The binder covered a patch of a YkuS family protein from Syntrophomonadaceae in which a short strand lies between loops and helices, including the helix near the C-terminus. This surface mixes hydrophobic side chains with acidic ones.

Target sequence: MNKVVAVDDGLAPVKNFLTEQGCRIINIDAARNQKVDAVILSGMDRNFLGMSDIMIDAPVVSAEGMSPEEIWMAIKQVSRDLQ

Starting nanobody (VHH) sequence: QVQLVESGGGLVQAGGSLRLSCAVSGRTGNVLLSGWFRQAPGKEREFVATIDFIGDRILYADSVKGRFTISRDTAKNMVFLQMNSLKIEDTALYYCAVSPVLRRSSATRPSLYNYWGQGTQVTVSS

Structure prediction before any mutation:
């Protein structure tokens, strides 16, 4: 079963890296309609507006200033489902 | 990198109040979670209060609920802890902590927090 990761717009290197790790990538908007294993946000102000309606218990990481590898490691530290 | 500096600690009589402040500087734009922890001599560090930046959800430890209030000022990159009705048991070194990662089921765990301040001492006397 591939892990499902919701990723914000404009994060192509992150999406590419996570795809290489075997993750299925969906858009943040689609996360409202299905269970996800992690959420990656591109920016604070835009992400707060979009995330206020999402009531999920999955790791959420702000990607600003982080490499794809750092984001992956941060998610794994708080999620057994992605180990 | 992110730096945190706590202030506002001190000596106070039981029943009194203190307001702790935490100044957050550096790369603050990706902080999603902040909180206060405390550690008394000979005890493990314990969760006090946390506020996340997605929906402004707040959690308190049962031992402080109704007496302590966490708040933030995003424009100034400040996190606060208002402590009222202080008890001798509240005596501890209080730490501010932040994380770029939020998982609400884990928000009370120190291991979720990537950056920590040096702590500010709160001493409550009878």
């Amino acid at each position: 079963m591939n892990k499902v990761v919701a990723v914000d717009d404009g994060l192509a290197p992150v999406k590419n890296f996570l795809t290489e790790q075997g993750c299925r990538i969906i858009n943040i908007d689609a996360a409202r309609n299905q269970k996800v294993d992690a959420v990656i946000l591109s920016g604070m102000d835009r992400n707060f507006l979009g995330m206020s309606d999402i009531m999920i218990d999955a790791p959420v990481v702000s990607a600003e200033g982080m490499s794809p590898e750092e984001i992956w490691m941060a998610i794994k530290q708080v999620s057994r489902d992605l180990q | 990198q992110v730096q945190l500096v706590e202030s506002g600690g001190g000596l106070v009589q039981a029943g009194g109040s203190l307001r702790l402040s935490c100044a957050v500087s550096g790369r603050t734009g990706n902080v999603l979670l902040s909180g206060w922890f405390r550690q008394a001599p000979g005890k493990e560090r314990e969760f006090v209060a946390t506020i996340d930046f997605i929906g402004d959800r707040i959690l308190y430890a049962d031992s402080v609920k109704g007496r302590f209030t966490i708040s933030r000022d995003t424009a100034k990159n400040m996190v606060f802890l208002q402590m009222n009705s202080l008890k001798i048991e509240d005596t501890a070194l209080y730490y501010c902590a932040v994380s770029p990662v939020l998982r609400r089921s884990s928000a009370t765990r120190p291991s979720l927090y990537n950056y920590w301040g040096q702590g500010t001492q709160v001493t409550v006397s009878s």

All structures and effects described here came from computational prediction, not measurement. Residues are numbered sequentially along each chain, not by an antibody scheme.

In the starting design, Pro100 and Leu102 of CDR3 formed backbone hydrogen bonds with the target strand at Ser62 and Val60, while binder Val101 lay against target Val61 and Val78. Leu32 of CDR1 covered the same strand and target Met44.

The variant carrying P110E in CDR3 scored above the starting design and became the best design so far. Neither proline nor glutamate made steady contact with the target, so the contacts did not explain the gain.

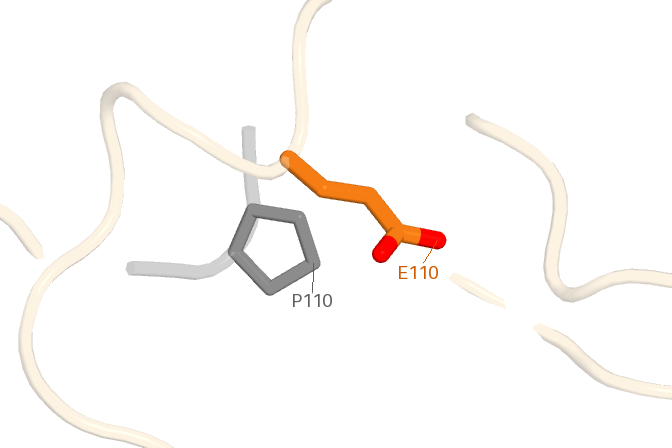
P110E is shown with the old side chain gray and the new one orange; target residues, blue in close-ups, are too distant to be drawn here. Here and below, any dashes link polar atoms that lie close in one sampled model; a bond that most other predictions lack is treated as absent in the text.

R57T with L102R came out behind in the prediction and was dropped. Binder Arg57 had formed a salt bridge with target Asp53, and Leu102 had paired with the backbone of target Val60. The variant could not be placed reliably, and either the lost charge pair or the new charge beside the strand may have been responsible.

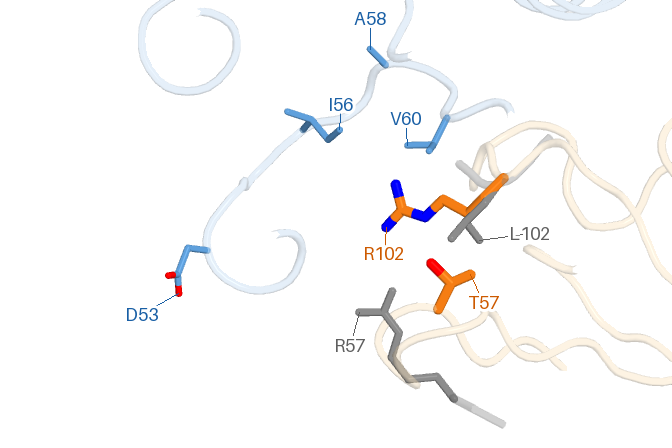
L102R and R57T are shown with target Asp53, Ile56, Ala58 and Val60.

R103Y with S111L was predicted to bind better, and both mutations were kept. Tyr103 gave up arginine's salt bridge to target Asp57, retained contact with Ala58, Pro59 and Leu82, and added Val78. Binder Leu111 rested against target Asp81, which serine had only grazed. Fuller coverage of the C-terminal helix may have helped, although neither mutation was isolated.

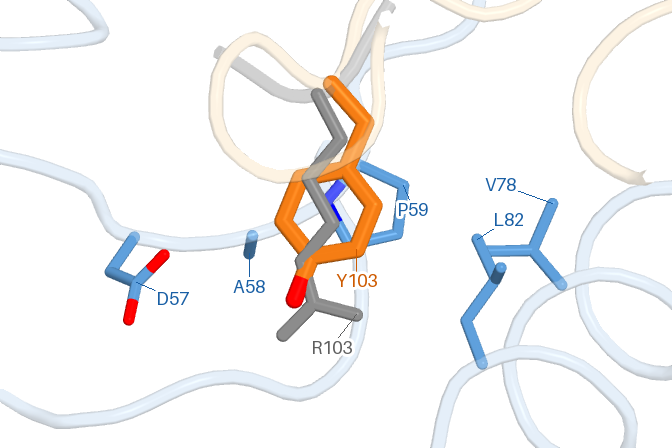
R103Y is shown with target Asp57, Ala58, Pro59, Val78 and Leu82.

F53L with Y103R ranked about level with the best design so far and was not adopted. Binder Leu53 lay against target Met44, as phenylalanine had. Arg103 kept only target Pro59 among the tyrosine's partners, a loss possibly offset by new hydrogen bonds from binder Asn30 to target Ser62 and Glu64.

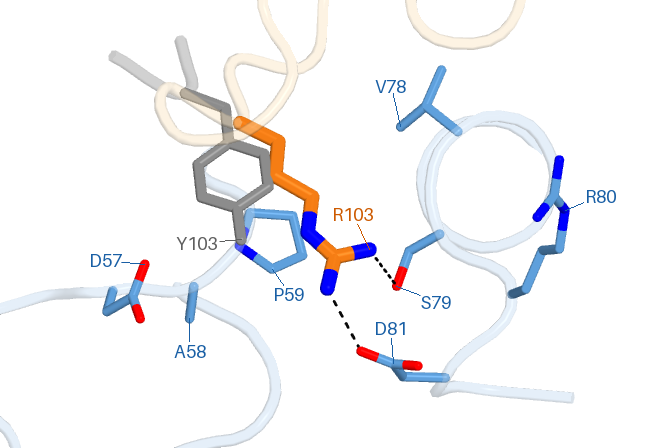
Y103R is shown with target Ala58, Pro59 and Val78.

V31I with Y103R came out ahead in the prediction and was carried forward. In CDR1, Ile31 lost valine's marginal contact with target Met44. Arg103 this time touched target Pro59, hydrogen-bonded to Ser79 and formed a salt bridge with Asp81. These polar contacts may have outweighed the tyrosine's broader packing, but Y103R had brought no gain alongside F53L, so the cause remained uncertain.

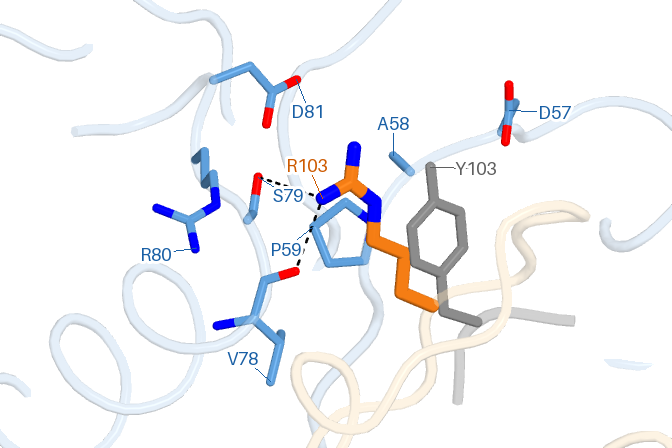
Y103R is shown with target Pro59, Ser79 and Asp81.

R27L with Y113A scored far below the best design so far and was discarded. Arg27 of CDR1 had formed a salt bridge with target Glu70, which leucine cannot make, while binder Tyr113 had only brushed target Gln77 and Val78. No dependable pose emerged, and the two effects could not be separated.

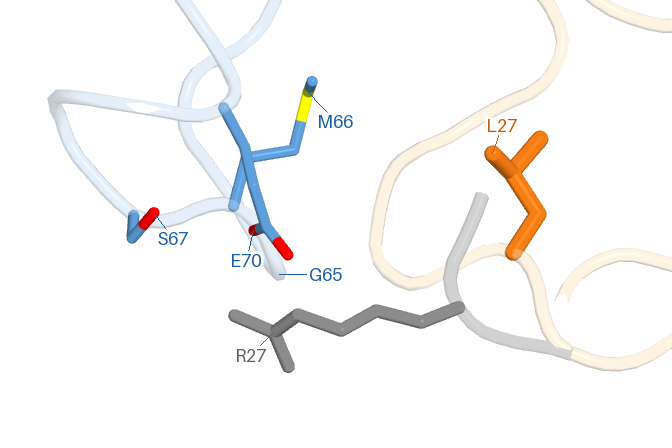
R27L is laid onto the earlier design's pose, with target Gly65, Met66 and Glu70.

V101K with R104N was predicted to be very damaging and was rejected. Binder Val101 had occupied a hydrophobic patch formed by target Pro59, Val61, Ala74, Ile75 and Val78, and Arg104 had formed a salt bridge with target Asp53. Forcing a long, charged lysine into that patch while removing the salt bridge plausibly explained why the variant had no reliable placement.

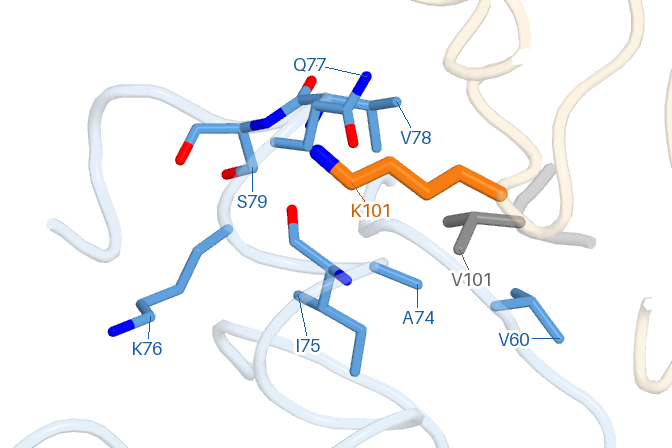
V101K is laid onto the earlier design's pose, with target Ala74, Ile75 and Val78.

I54T with R103F ranked far worse and was not kept. Binder position 54, in CDR2, exchanged a faint contact with target Leu49 for one with Arg46. Phe103 lay against target Ala58, Pro59 and Val78 but could not reproduce arginine's bonds to Ser79 and Asp81. The pose shifted and CDR1 contacts rearranged, so the penalty may have extended beyond the mutated sites.

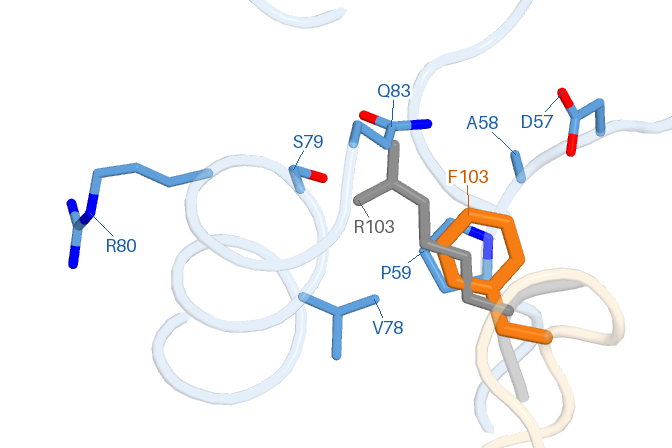
R103F is shown with target Ala58, Pro59, Val78 and Ser79.

Y113H alone fell far behind in the prediction, so tyrosine stayed. The variant could not be positioned with confidence, which the tyrosine's light contact with target Gln77 and Val78 did not explain. Since a variant with alanine here had also fared badly, Tyr113 may support the shape of CDR3.

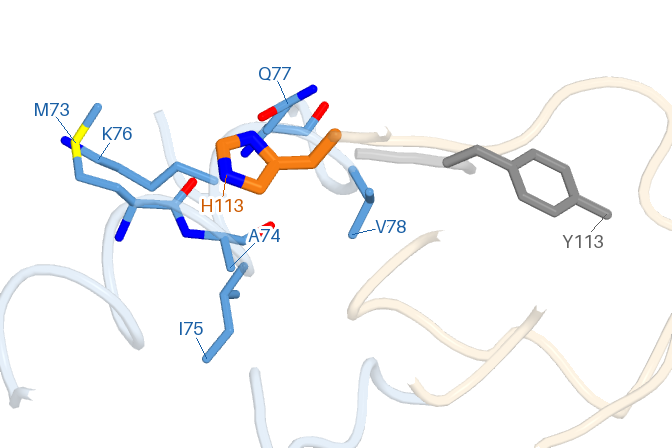
Y113H is laid onto the earlier design's pose, with target Gln77 and Val78.

R103K with L111W was predicted to bind worse and was set aside. Lys103 preserved the salt bridge to target Asp81 but hydrogen-bonded to the Val78 backbone instead of Ser79. Trp111 pressed against target Gln77 and Val78, which leucine had scarcely reached. The pose shifted, however, and binder Arg27 lost its salt bridge with target Glu70, perhaps costing more than the added packing returned.

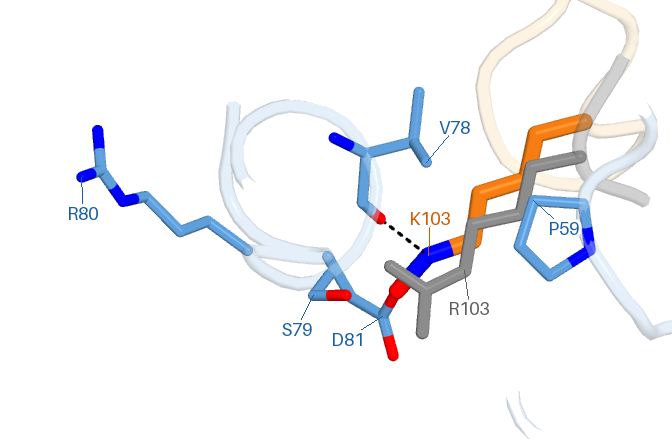
R103K is shown with target Pro59, Val78, Ser79 and Asp81.

R104N alone scored below the best design so far, and arginine was retained. Its packing and salt bridge with target Asp53 gave way to a hydrogen bond to that residue's backbone, suggesting that the charge pairing mattered. The penalty was smaller than with V101K included, implying that the lysine had done harm of its own.

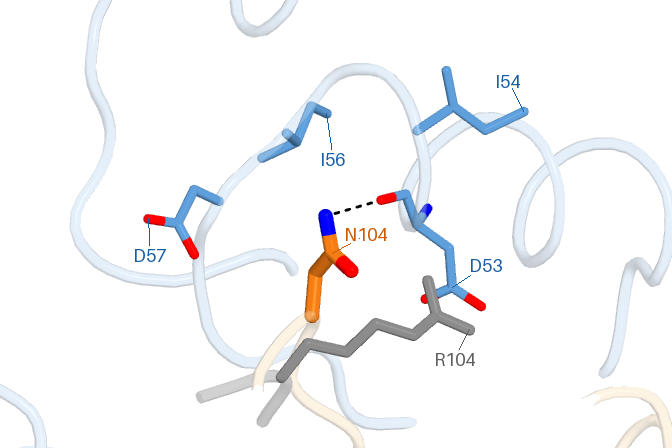
R104N is shown with target Asp53, Ile54, Ile56 and Asp57.

L102F ranked far worse and was dropped. Phenylalanine kept the backbone hydrogen bond to target Val60, but binder Val101 lost contact with target Ile75 and binder Asn114 with target Gln77, while binder Arg103 and Ser105 engaged target Asp57. The bulkier ring may have changed how CDR3 sat against the helix.

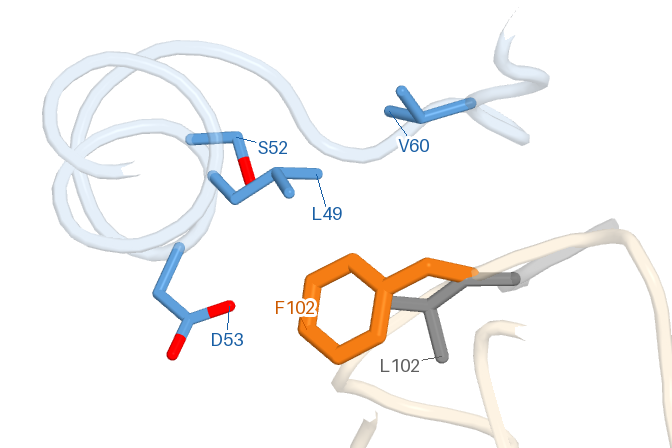
L102F is shown with target Leu49, Ser52, Asp53 and Val60.

D56Q with L111G was predicted to bind far worse and was not adopted. Binder position 56 had no steady contact in either form, and position 111 only skimmed the target helix before and after, so direct contacts explained little. Glycine may have made CDR3 too flexible, although an effect of D56Q could not be excluded.

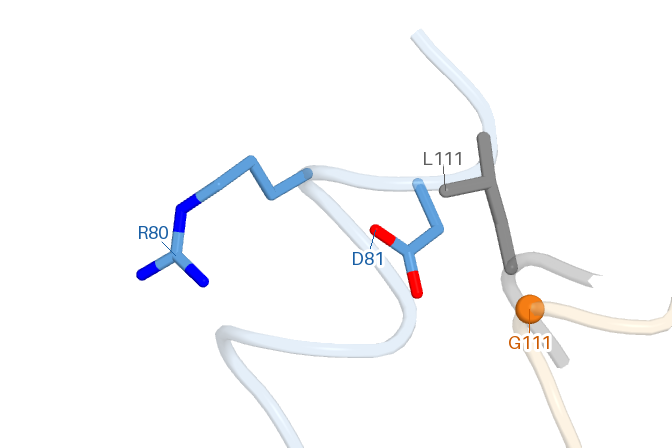
L111G is shown with target Arg80 and Asp81.

I54L, P100L and R103W together scored above the best design so far and replaced it. Binder Leu54 settled against target Arg46, whereas isoleucine had merely grazed Leu49. Leu100 exchanged proline's packing against target Met66 for light contact with Val60 and Val61. Trp103 gave up the bonds to target Ser79 and Asp81, spread across Asp57, Ala58, Pro59, Val78 and Leu82, and hydrogen-bonded to Asp57. A broad ring with a hydrogen-bond donor seemed suited to this partly acidic, partly hydrophobic site, but the pose shifted and no single mutation could be credited.

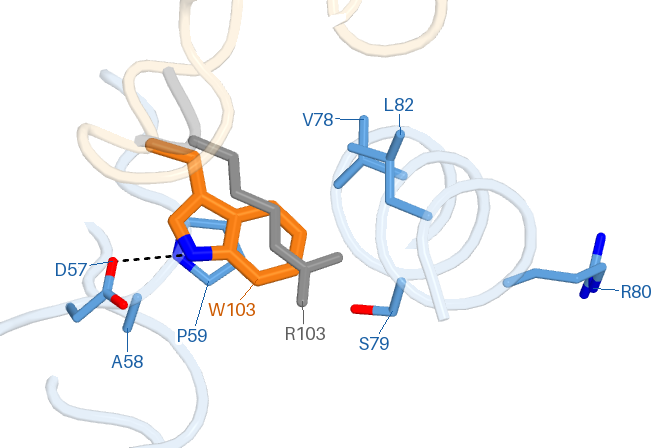
R103W is shown with target Asp57, Ala58, Pro59, Val78 and Leu82.

V101D, L102Q and L111A together came out far behind in the prediction and were rejected. Val101 had contacted target Pro59, Val61 and Val78, Leu102 had paired with target Val60, and Leu111 had covered target Asp81 and Leu82. No trustworthy pose remained. Burying an aspartate was probably costly, though all three mutations removed hydrophobic surface.

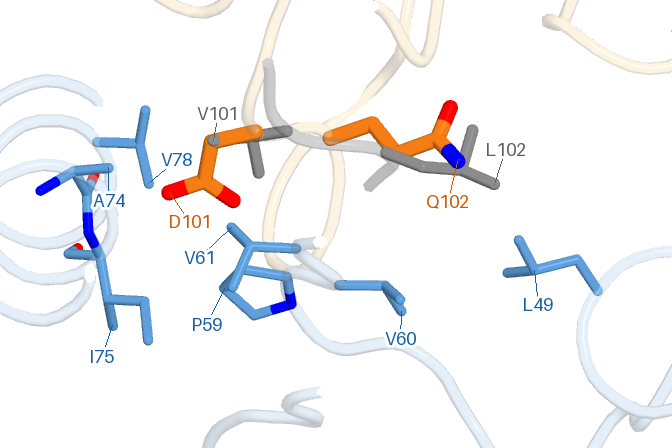
L102Q and V101D are laid onto the earlier design's pose, with target Pro59, Val60, Val61 and Val78.

W103L was predicted to be highly damaging, so tryptophan stayed. The variant had no well-defined placement on the target. Leucine cannot donate a side-chain hydrogen bond to target Asp57 and was probably too small to span Pro59, Val78 and Leu82, suggesting that hydrophobicity alone was insufficient here.

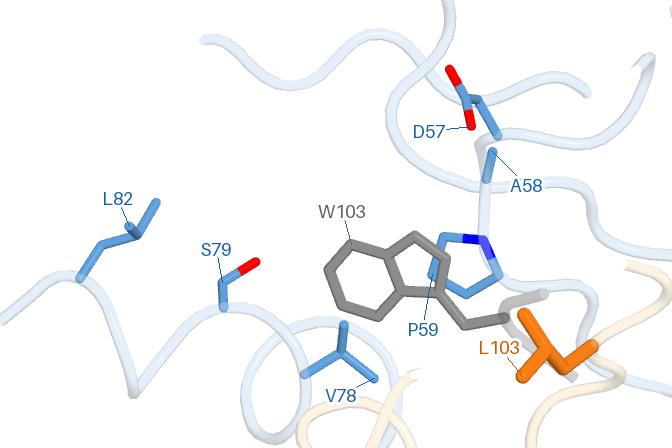
W103L is shown with target Asp57, Pro59, Val78 and Leu82.

S106R ranked better and was kept. Serine had hardly reached target Leu82, whereas arginine lay against it and hydrogen-bonded to its backbone. Binder Arg109 lost its own bond to that backbone, and binder Leu111 lost contact with target Asp81. The longer side chain at 106 may have gripped the end of the helix well enough to outweigh both losses.

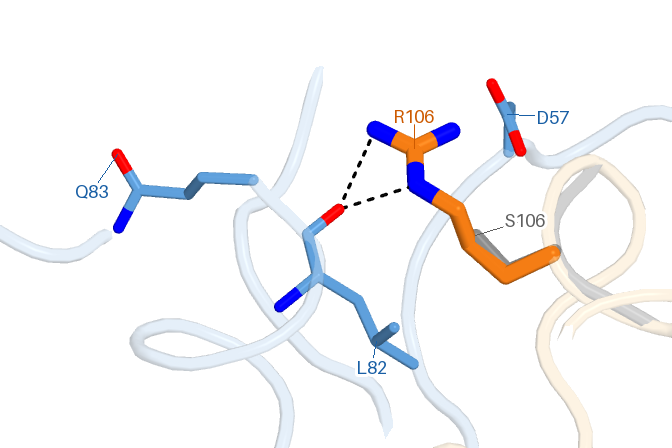
S106R is shown with target Asp57, Leu82 and Gln83.

This variant was the best overall and was predicted to bind far better than the starting design, from which it differed by V31I, I54L, P100L, R103W, S106R, P110E and S111L. Its interface was modelled with confidence.

Final sequence: QVQLVESGGGLVQAGGSLRLSCAVSGRTGNILLSGWFRQAPGKEREFVATIDFLGDRILYADSVKGRFTISRDTAKNMVFLQMNSLKIEDTALYYCAVSLVLWRSRATRELLYNYWGQGTQVTVSS

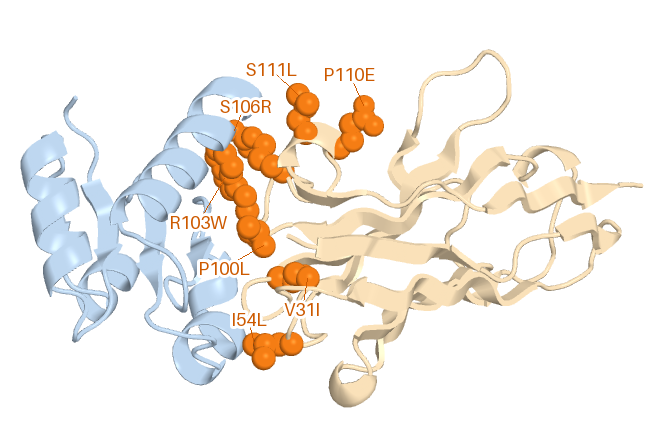
The whole final complex is shown with the target pale blue, the binder pale orange and side chains that differ from the start as orange spheres.

Overall, the predictions favored a binder whose CDR3 paired with the target strand and covered the neighboring helix. At its center were a small hydrophobic Val101 against target Pro59, Val61 and Val78, and Leu102 bonded through its backbone to target Val60. Position 103 favored a large side chain capable of hydrogen bonding: tyrosine and arginine served in some backgrounds, and tryptophan bridged target Asp57 and Leu82 in the best design. Arginine was preferred at 104, where it had paired with target Asp53, and at 106, beside target Leu82. Hydrophobic binder residues completed the interface, with Leu32, Phe53 and Leu54 around target Met44, Arg46 and Leu49, and Leu111 and Leu112 on the C-terminal helix.

The predictions disfavored phenylalanine at binder position 102, leucine at 103, asparagine at 104 and replacement of Tyr113, despite its slight contact. On the weaker evidence of combined mutations, they also argued against charge at 101, polar side chains at 102, very small residues at 111 and removal of binder Arg27 or Arg57.